Swapping side chains in a minibinder against a CinA domain

A glutamate stands out at this site on a bacterial CinA C-terminal domain-containing protein: it sits on a strand, offering a binder both backbone hydrogen bonding and a negative charge. Neighboring helices complete the surface.

Target sequence: MELLVDRLPGDLERAVRAVLAQACERDLRLATAESCTGGLLAALLTDVEGCSHAFERAFVTYSEEAKTDMLGVDPGLIAEAGAVSAAVARAMAIGALARSRADIVLAVTGFAGAAGPDDEPGLVHFACVRRGREPTLREAHFGNGGRSAIRLETVRMAIGMMRDALD

Starting 66-residue minibinder: MKVEKRFKKGKVEIKIVRKKNGKYEVKLGLGEPVPDVKLADTLEEAEEKFEEFLEEVEKKYPEYLQ

This is the structural model for those sequences.
């Protein structure tokens, strides 16, 4: 498979470039905390020429244990609220901010596919934290268009939230 | 999970949802399936955040209330 950037919708590619350019211009660095997107957001943020140093690091916490081990998410919170929840998305973003040199963190946790009968494919929680500001939280219900479609919509929303946080 | 309070007019929906753990989510929807969320530990805090969302909509997005 060729690089992801060659397969992107043109508007998404422009949005990614704009986010990196704005971060660079404002001397702000970005990080991500991913689960259901599997590193796709990080791949897009690193596959764009120009202000690539604005992207500082990514955490891919695909398992519940990884959320705790890498980002310090309380296992009690995961047990109580579920890994796909607003509370866990917020904890992931806060944890990544504390464990990076970034100024803005975007965290995502959701269901790109169904593993059990109670999983809602397309349910994705977002948290965007900028140092010194209140977190922004979003809950998306993208529907069951399949793993790739859900991941694409997730990345599109994530990029938009990071762009908003730069203002 | 239980809806404790709801405001709905035009494209705007603001609601307080009590979670199983006894904590609250306050959701603002503007006609799209991606509501803004605020977290609250008590109903009193949730009601404050509900009013914050209502004030925000009235000030910034009054056309959505039509």
């Amino acid at each position: 498979m060729e690089l992801l950037v060659d397969r992107l919708p043109g508007d998404l590619e422009r949005a990614v470039r704009a986010v990196l350019a704005q971060a660079c211009e404002r001397d702000l660095r970005l990080a991500t905390a991913e689960s259901c997107t599997g590193g796709l957001l990080a791949a897009l943020l690193t596959d764009v020429e120009g202000c690539s140093h604005a992207f500082e690091r990514a955490f891919v916490t695909y398992s519940e244990e990884a959320k705790t081990d890498m980002l310090g998410v309380d296992p009690g919170l995961i047990a109580e609220a579920g890994a796909v929840s607003a509370a866990v998305a917020r904890a992931m973003a806060i944890g990544a901010l504390a464990r990076s040199r970034a100024d803005i963190v975007l965290a995502v946790t959701g269901f790109a596919g169904a593993a059990g009968p109670d999983d809602e494919p397309g349910l994705v929680h977002f948290a965007c934290v900028r140092r010194g500001r209140e977190p922004t939280l979003r809950e998306a219900h993208f529907g069951n268009g399949g793993r790739s479609a859900i991941r694409l919509e997730t990345v599109r929303m994530a990029i938009g939230m990071m762009r908003d946080a730069l203002d | 999970m239980k809806v404790e309070k709801r405001f709905k007019k035009g494209k705007v929906e603001i609601k307080i949802v009590r979670k199983k753990n006894g904590k609250y989510e306050v959701k603002l929807g503007l006609g799209e399936p991606v509501p803004d969320v605020k977290l609250a530990d008590t109903l009193e805090e949730a009601e404050e955040k509900f009013e914050e969302f209502l004030e925000e909509v009235e000030k910034k997005y009054p056309e959505y209330l039509q």

Every structure and binding outcome here comes from computation, not measurement. Each step applies swaps to the reference, meaning the best binder so far.

Step 1. Binder Leu39, on strand 4, rests against target Ala86, Ala87, Arg90 and Leu137. What does p.Leu39Ser do? Prediction: The variant ranks worse. No reliable pose emerges, perhaps because serine is too small and polar for this largely nonpolar patch.

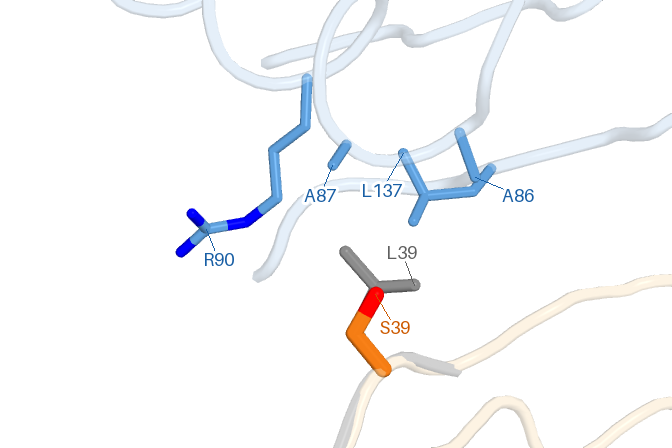
The swap p.Leu39Ser on the reference pose, old side chain gray and new orange, with target Ala86, Ala87, Arg90 and Leu137 blue. Only one of the repeated predictions is pictured each time, with dashes for its possible hydrogen bonds; the text follows the consensus of the predictions, so the two can differ.

Step 2. How does p.Leu39Val fare, keeping a hydrocarbon against that same patch? Prediction: Binding is expected to weaken. The binder's placement is uncertain; the shorter valine may lack leucine's reach.

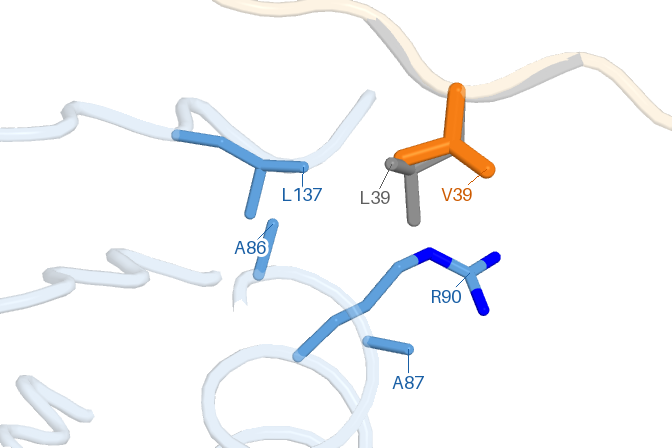
Overlay of p.Leu39Val near target Ala86, Ala87, Arg90 and Leu137.

Step 3. Binder Glu25, on strand 3, lies near the like-charged target Glu139. What follows from p.Glu25Lys/p.Leu39Thr, which also replaces the patch-covering leucine? Prediction: The pair ranks worse, with no dependable pose. Lost leucine packing could explain this, though neither swap is isolated.

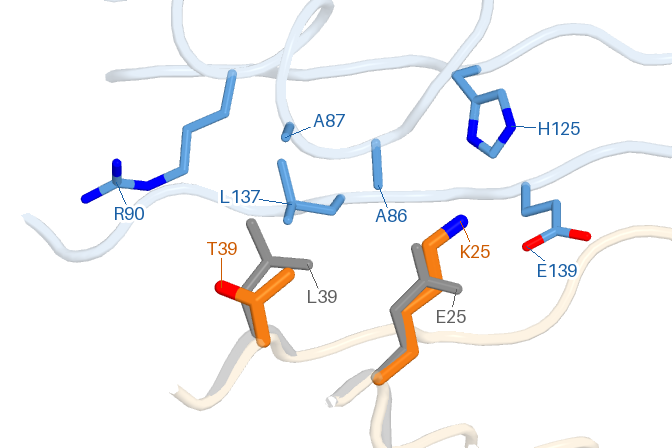
Overlay of p.Glu25Lys/p.Leu39Thr near target Ala86, Leu137 and Glu139.

Step 4. Binder Lys27, on strand 3, forms a salt bridge with target Glu139. What about p.Lys27Tyr? Prediction: It is predicted to impair binding. The pose becomes uncertain, plausibly because neutral tyrosine cannot replace the charge pairing.

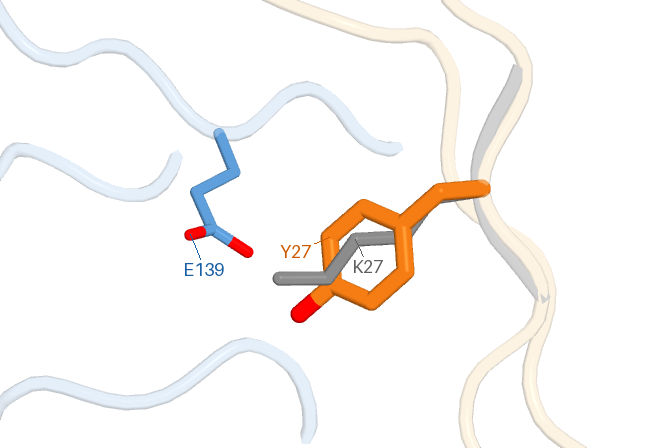
Overlay of p.Lys27Tyr near target Glu139.

Step 5. Binder Val34, on strand 4, touches target Arg138, Ala140 and Met157, while Pro62, in the binder's helix, makes no lasting contact. How does p.Val34Ala/p.Pro62Ala compare? Prediction: It ranks better and becomes the reference. Ala34 still meets target Ala140 and Met157 but leaves Arg138. These contacts do not explain the gain; removing proline may steady the helix, but either swap could be responsible.

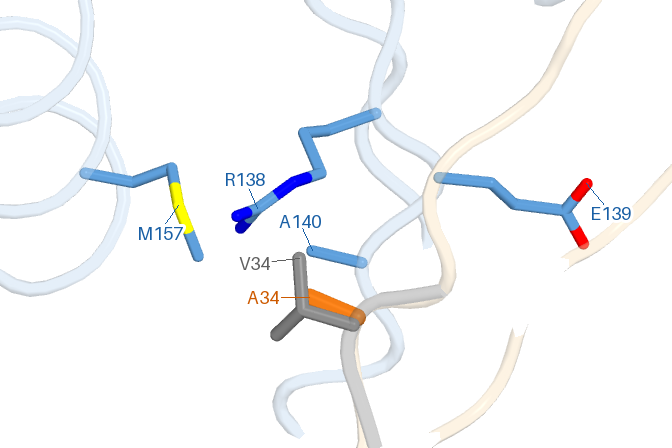
Close-up of p.Val34Ala with target Arg138, Ala140 and Met157.

Step 6. Binder Val37, on strand 4, lies against target Leu137, and their backbones share a hydrogen bond. What does p.Val37Trp do? Prediction: The design ranks far worse and cannot be placed reliably. Tryptophan's bulk probably crowds the paired strands.

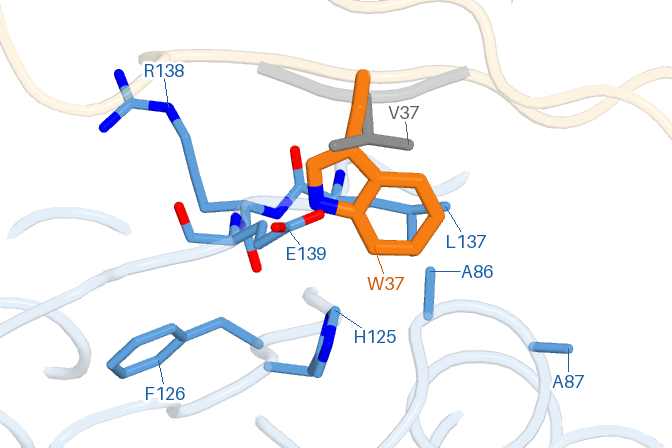
Overlay of p.Val37Trp near target Ala86, His125, Phe126 and Leu137.

Step 7. With binder Glu25 near target Glu139 and binder Leu39 on the nonpolar patch, what comes of p.Glu25Thr/p.Leu39Pro? Prediction: Modelled binding is much weaker, with no trustworthy pose. Proline lacks a backbone amide hydrogen and may distort strand 4, although Thr25 could contribute too.

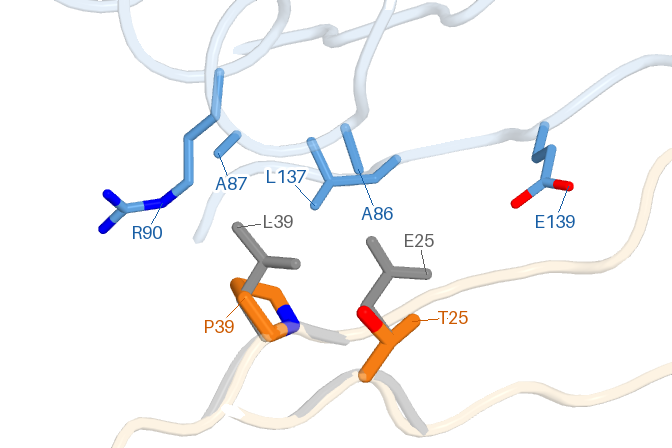
Overlay of p.Glu25Thr/p.Leu39Pro near target Ala86, Leu137 and Glu139.

Step 8. Binder Lys20 occupies a loop and has no persistent target contact. How does p.Lys20Glu fare? Prediction: It ranks far worse, and its placement is unresolved. Direct contacts offer no explanation, though repulsion from target Glu80 is conceivable.

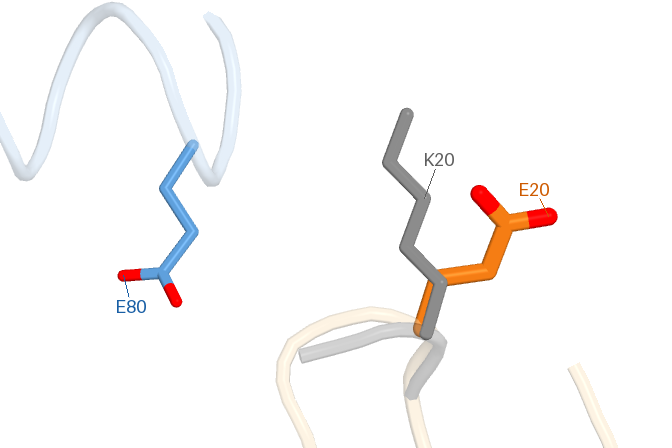
Overlay of p.Lys20Glu near target Glu80.

Step 9. Binder Asp36, on strand 4, leans on target Arg138, while binder Leu39 covers its patch. What about p.Asp36Thr/p.Leu39Val? Prediction: The pair is predicted to bind far worse, without a reliable pose. Valine already fares poorly in step 2, and removing a negative charge beside arginine may add to the cost.

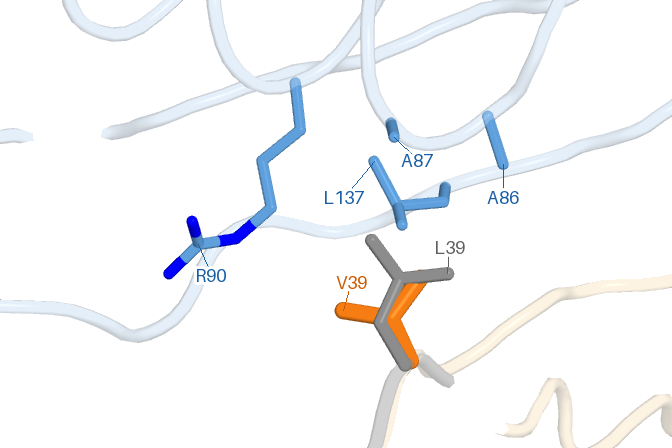
Close-up of p.Leu39Val with target Ala86, Ala87, Arg90 and Leu137.

Step 10. Binder Ala34 touches target Ala140 and Met157, and binder Asp36 touches target Arg138. What does p.Ala34Met/p.Asp36Gln do? Prediction: It is predicted to improve binding, and both swaps carry forward. The packing partners persist, and Met34 adds a backbone hydrogen bond to target Arg138. Flexible methionine may fill the space better, but its share cannot be separated from glutamine's.

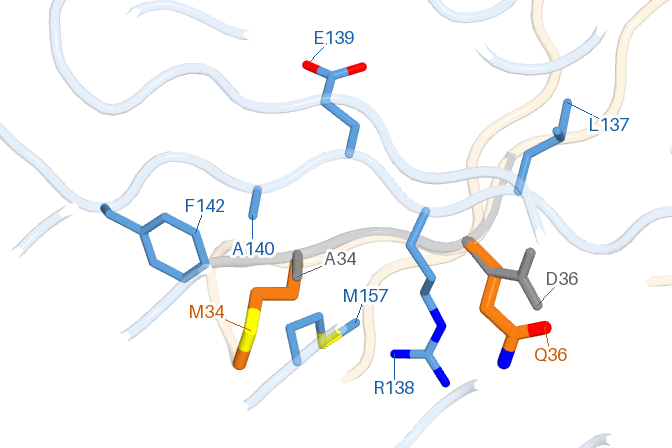
Close-up of p.Ala34Met/p.Asp36Gln with target Arg138, Ala140 and Met157.

Step 11. Binder Asn21, in a loop, grazes target Glu80, while binder Val37 pairs with target Leu137. How does p.Asn21Arg/p.Val37Ala compare? Prediction: It ranks far worse, leaving the pose in doubt. Alanine may provide too little packing, though arginine could also be at fault.

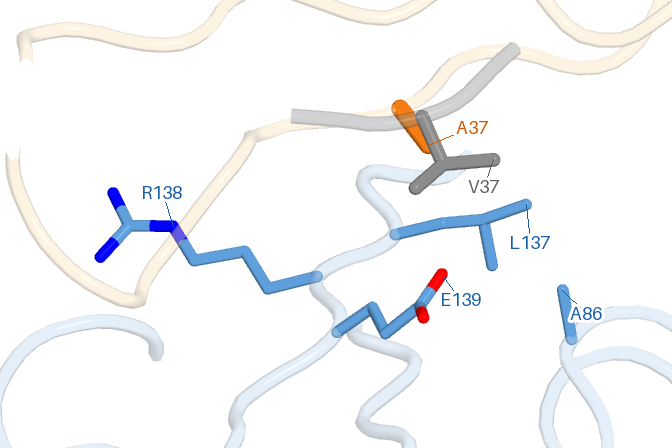
Close-up of p.Val37Ala with target Ala86, Leu137 and Arg138.

Step 12. At those same two contacts, what follows from p.Asn21His/p.Val37Asp? Prediction: Much weaker binding is expected. No convincing pose appears; burying aspartate's charge against target Leu137 is a likely cost, while histidine's effect is unknown.

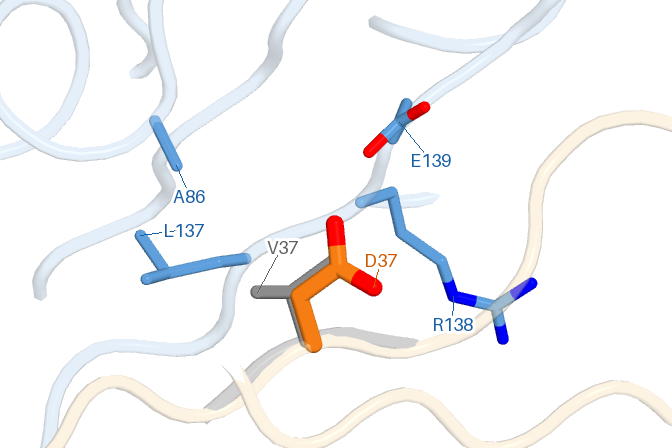
Overlay of p.Val37Asp near target Ala86, Leu137 and Glu139.

Step 13. Binder Glu25 still sits near the negative charge of target Glu139. What does p.Glu25Leu do alone? Prediction: It ranks far worse, with no settled placement. Removing an apparent repulsion should help, so the contacts do not explain this. Glutamate might help position binder Lys27.

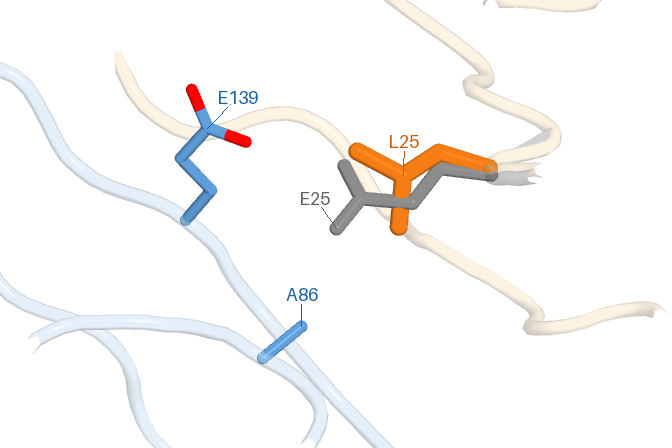
Overlay of p.Glu25Leu near target Ala86 and Glu139.

Step 14. Binder Pro35, on strand 4, rests on target Glu139 and shares a backbone hydrogen bond with it. How does p.Pro35Tyr fare? Prediction: The variant is predicted to bind far more tightly and becomes the reference. Tyr35 keeps the backbone bond and now lies against target His141. Aromatic packing and a more regular strand without proline are both plausible reasons.

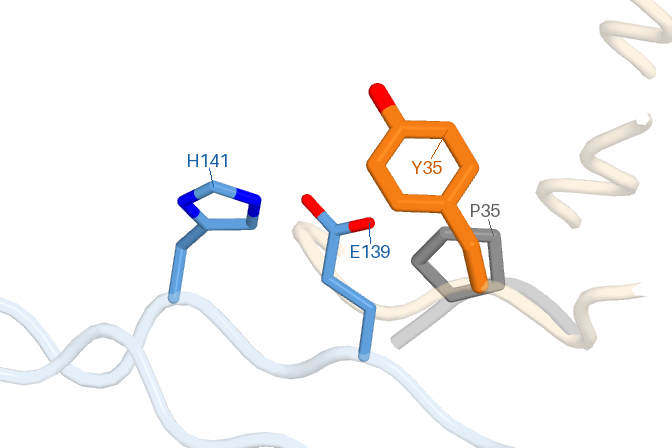
Close-up of p.Pro35Tyr with target Glu139 and His141.

Step 15. Binder Asn21 now sits against target Glu80. What about p.Asn21Ser? Prediction: The ranking is essentially unchanged, and the reference stays. Serine keeps the contact, suggesting that either small polar residue serves.

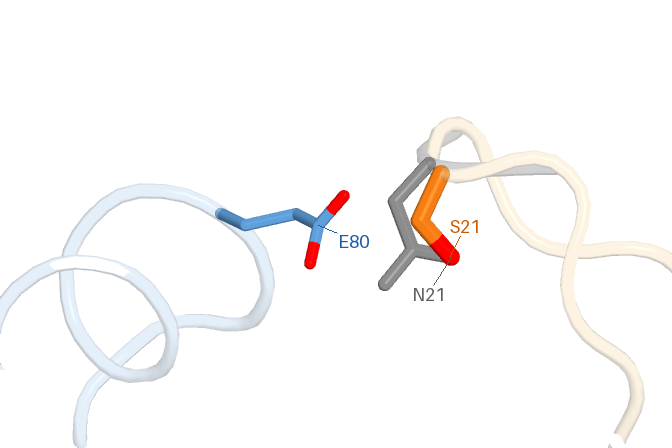
Close-up of p.Asn21Ser with target Glu80.

Step 16. Binder Asn21 meets target Glu80, and binder Leu39 now covers target Ala86, Ala87 and Leu137. What does p.Asn21Arg/p.Leu39Gln do? Prediction: It ranks far worse. Arg21 holds no steady contact, although binder Lys20 gains a salt bridge with target Glu80. Gln39 hydrogen-bonds to target Arg90 and retains Leu137 but loses both alanines. The new polar contacts seemingly fail to repay the lost packing.

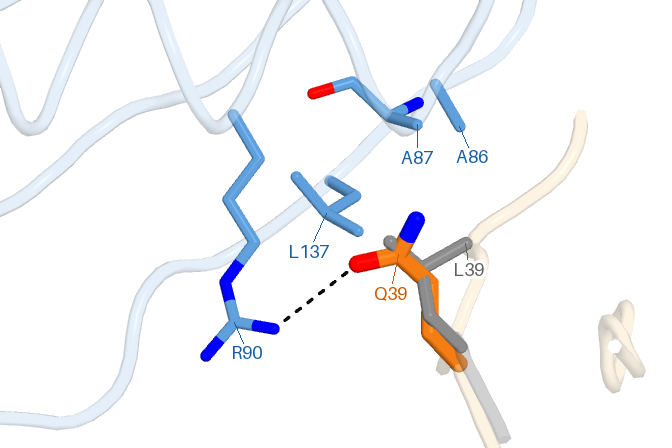
Close-up of p.Leu39Gln with target Ala86, Ala87, Arg90 and Leu137.

Step 17. Binder Glu25 neighbors target Glu139, and binder Pro33, in a loop, bonds backbone to backbone with target His141. How does p.Glu25Asp/p.Pro33Gly compare? Prediction: It ranks about level and is not kept. The like-charge pairing and backbone bond remain, and binder Lys27 gains packing against target Glu139. Both swaps apparently preserve what matters locally.

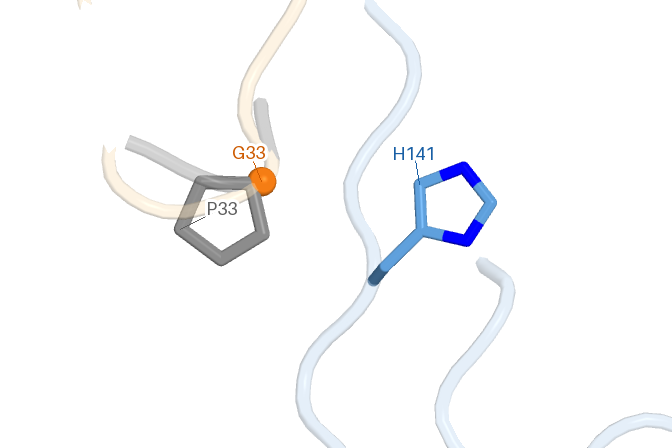
Close-up of p.Pro33Gly with target His141.

Step 18. Binder Met34 contacts target Ala140 and Met157, while binder Tyr35 meets target Glu139 and His141. What follows from p.Met34Leu/p.Tyr35His? Prediction: Computed binding is much worse. Leu34 keeps both partners and adds target Arg138, and binder Leu39 regains target Arg90. His35 retains the backbone bond but loses target His141. That loss may be the cause, though neither swap is tested alone.

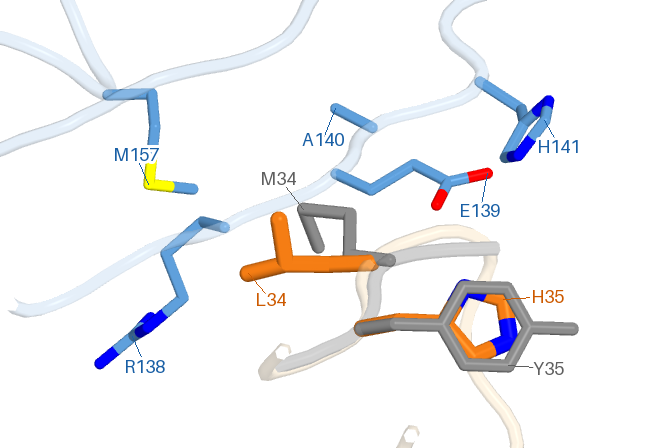
Close-up of p.Met34Leu/p.Tyr35His with target Arg138, Ala140, His141 and Met157.

Step 19. With binder Asn21 against target Glu80 and binder Glu25 near target Glu139, what does p.Asn21Ser/p.Glu25Lys do? Prediction: It ranks far worse, although Ser21 keeps its contact and Lys25 forms a salt bridge with target Glu139. Since serine alone changes little in step 15, lysine is the likely cause. The contacts do not show why; an acid here may balance the binder's own lysines.

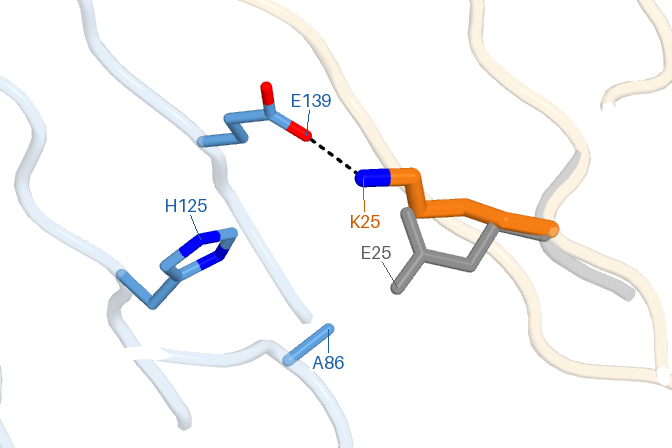
Close-up of p.Glu25Lys with target Ala86, His125 and Glu139.

The best design comes from step 14. It carries p.Val34Met/p.Pro35Tyr/p.Asp36Gln/p.Pro62Ala, ranks far better than the start and has a confidently predicted interface.

Final sequence: MKVEKRFKKGKVEIKIVRKKNGKYEVKLGLGEPMYQVKLADTLEEAEEKFEEFLEEVEKKYAEYLQ

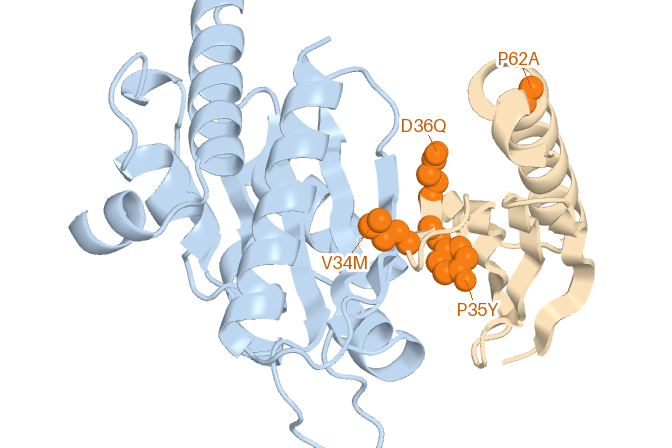
The final complex, target pale blue and binder pale orange, with side chains that differ from the start as orange spheres.

The predictions favor a binder that pairs with the target's strand, through backbone hydrogen bonds from binder positions 33, 35 and 37 to target His141, Glu139 and Leu137, respectively. Tyrosine at 35, against target His141, gives the clearest single gain. Position 37 suits a medium-sized hydrophobic valine, and 39 a leucine reaching target Ala86, Ala87 and Leu137. Methionine at 34 covers target Ala140 and Met157, though its benefit is seen only alongside binder Gln36.

Around that core, the predictions favor binder Lys27 opposite target Glu139, lysine at 20, a small polar residue at 21 and an acid at 25, despite the nearby like charge. They disfavor shorter or polar residues at 39, tryptophan at 37, glutamate at 20, and leucine or lysine at 25. Paired swaps also cast doubt on alanine or aspartate at 37 and histidine at 35. An added salt bridge or hydrogen bond does not by itself ensure better predicted binding.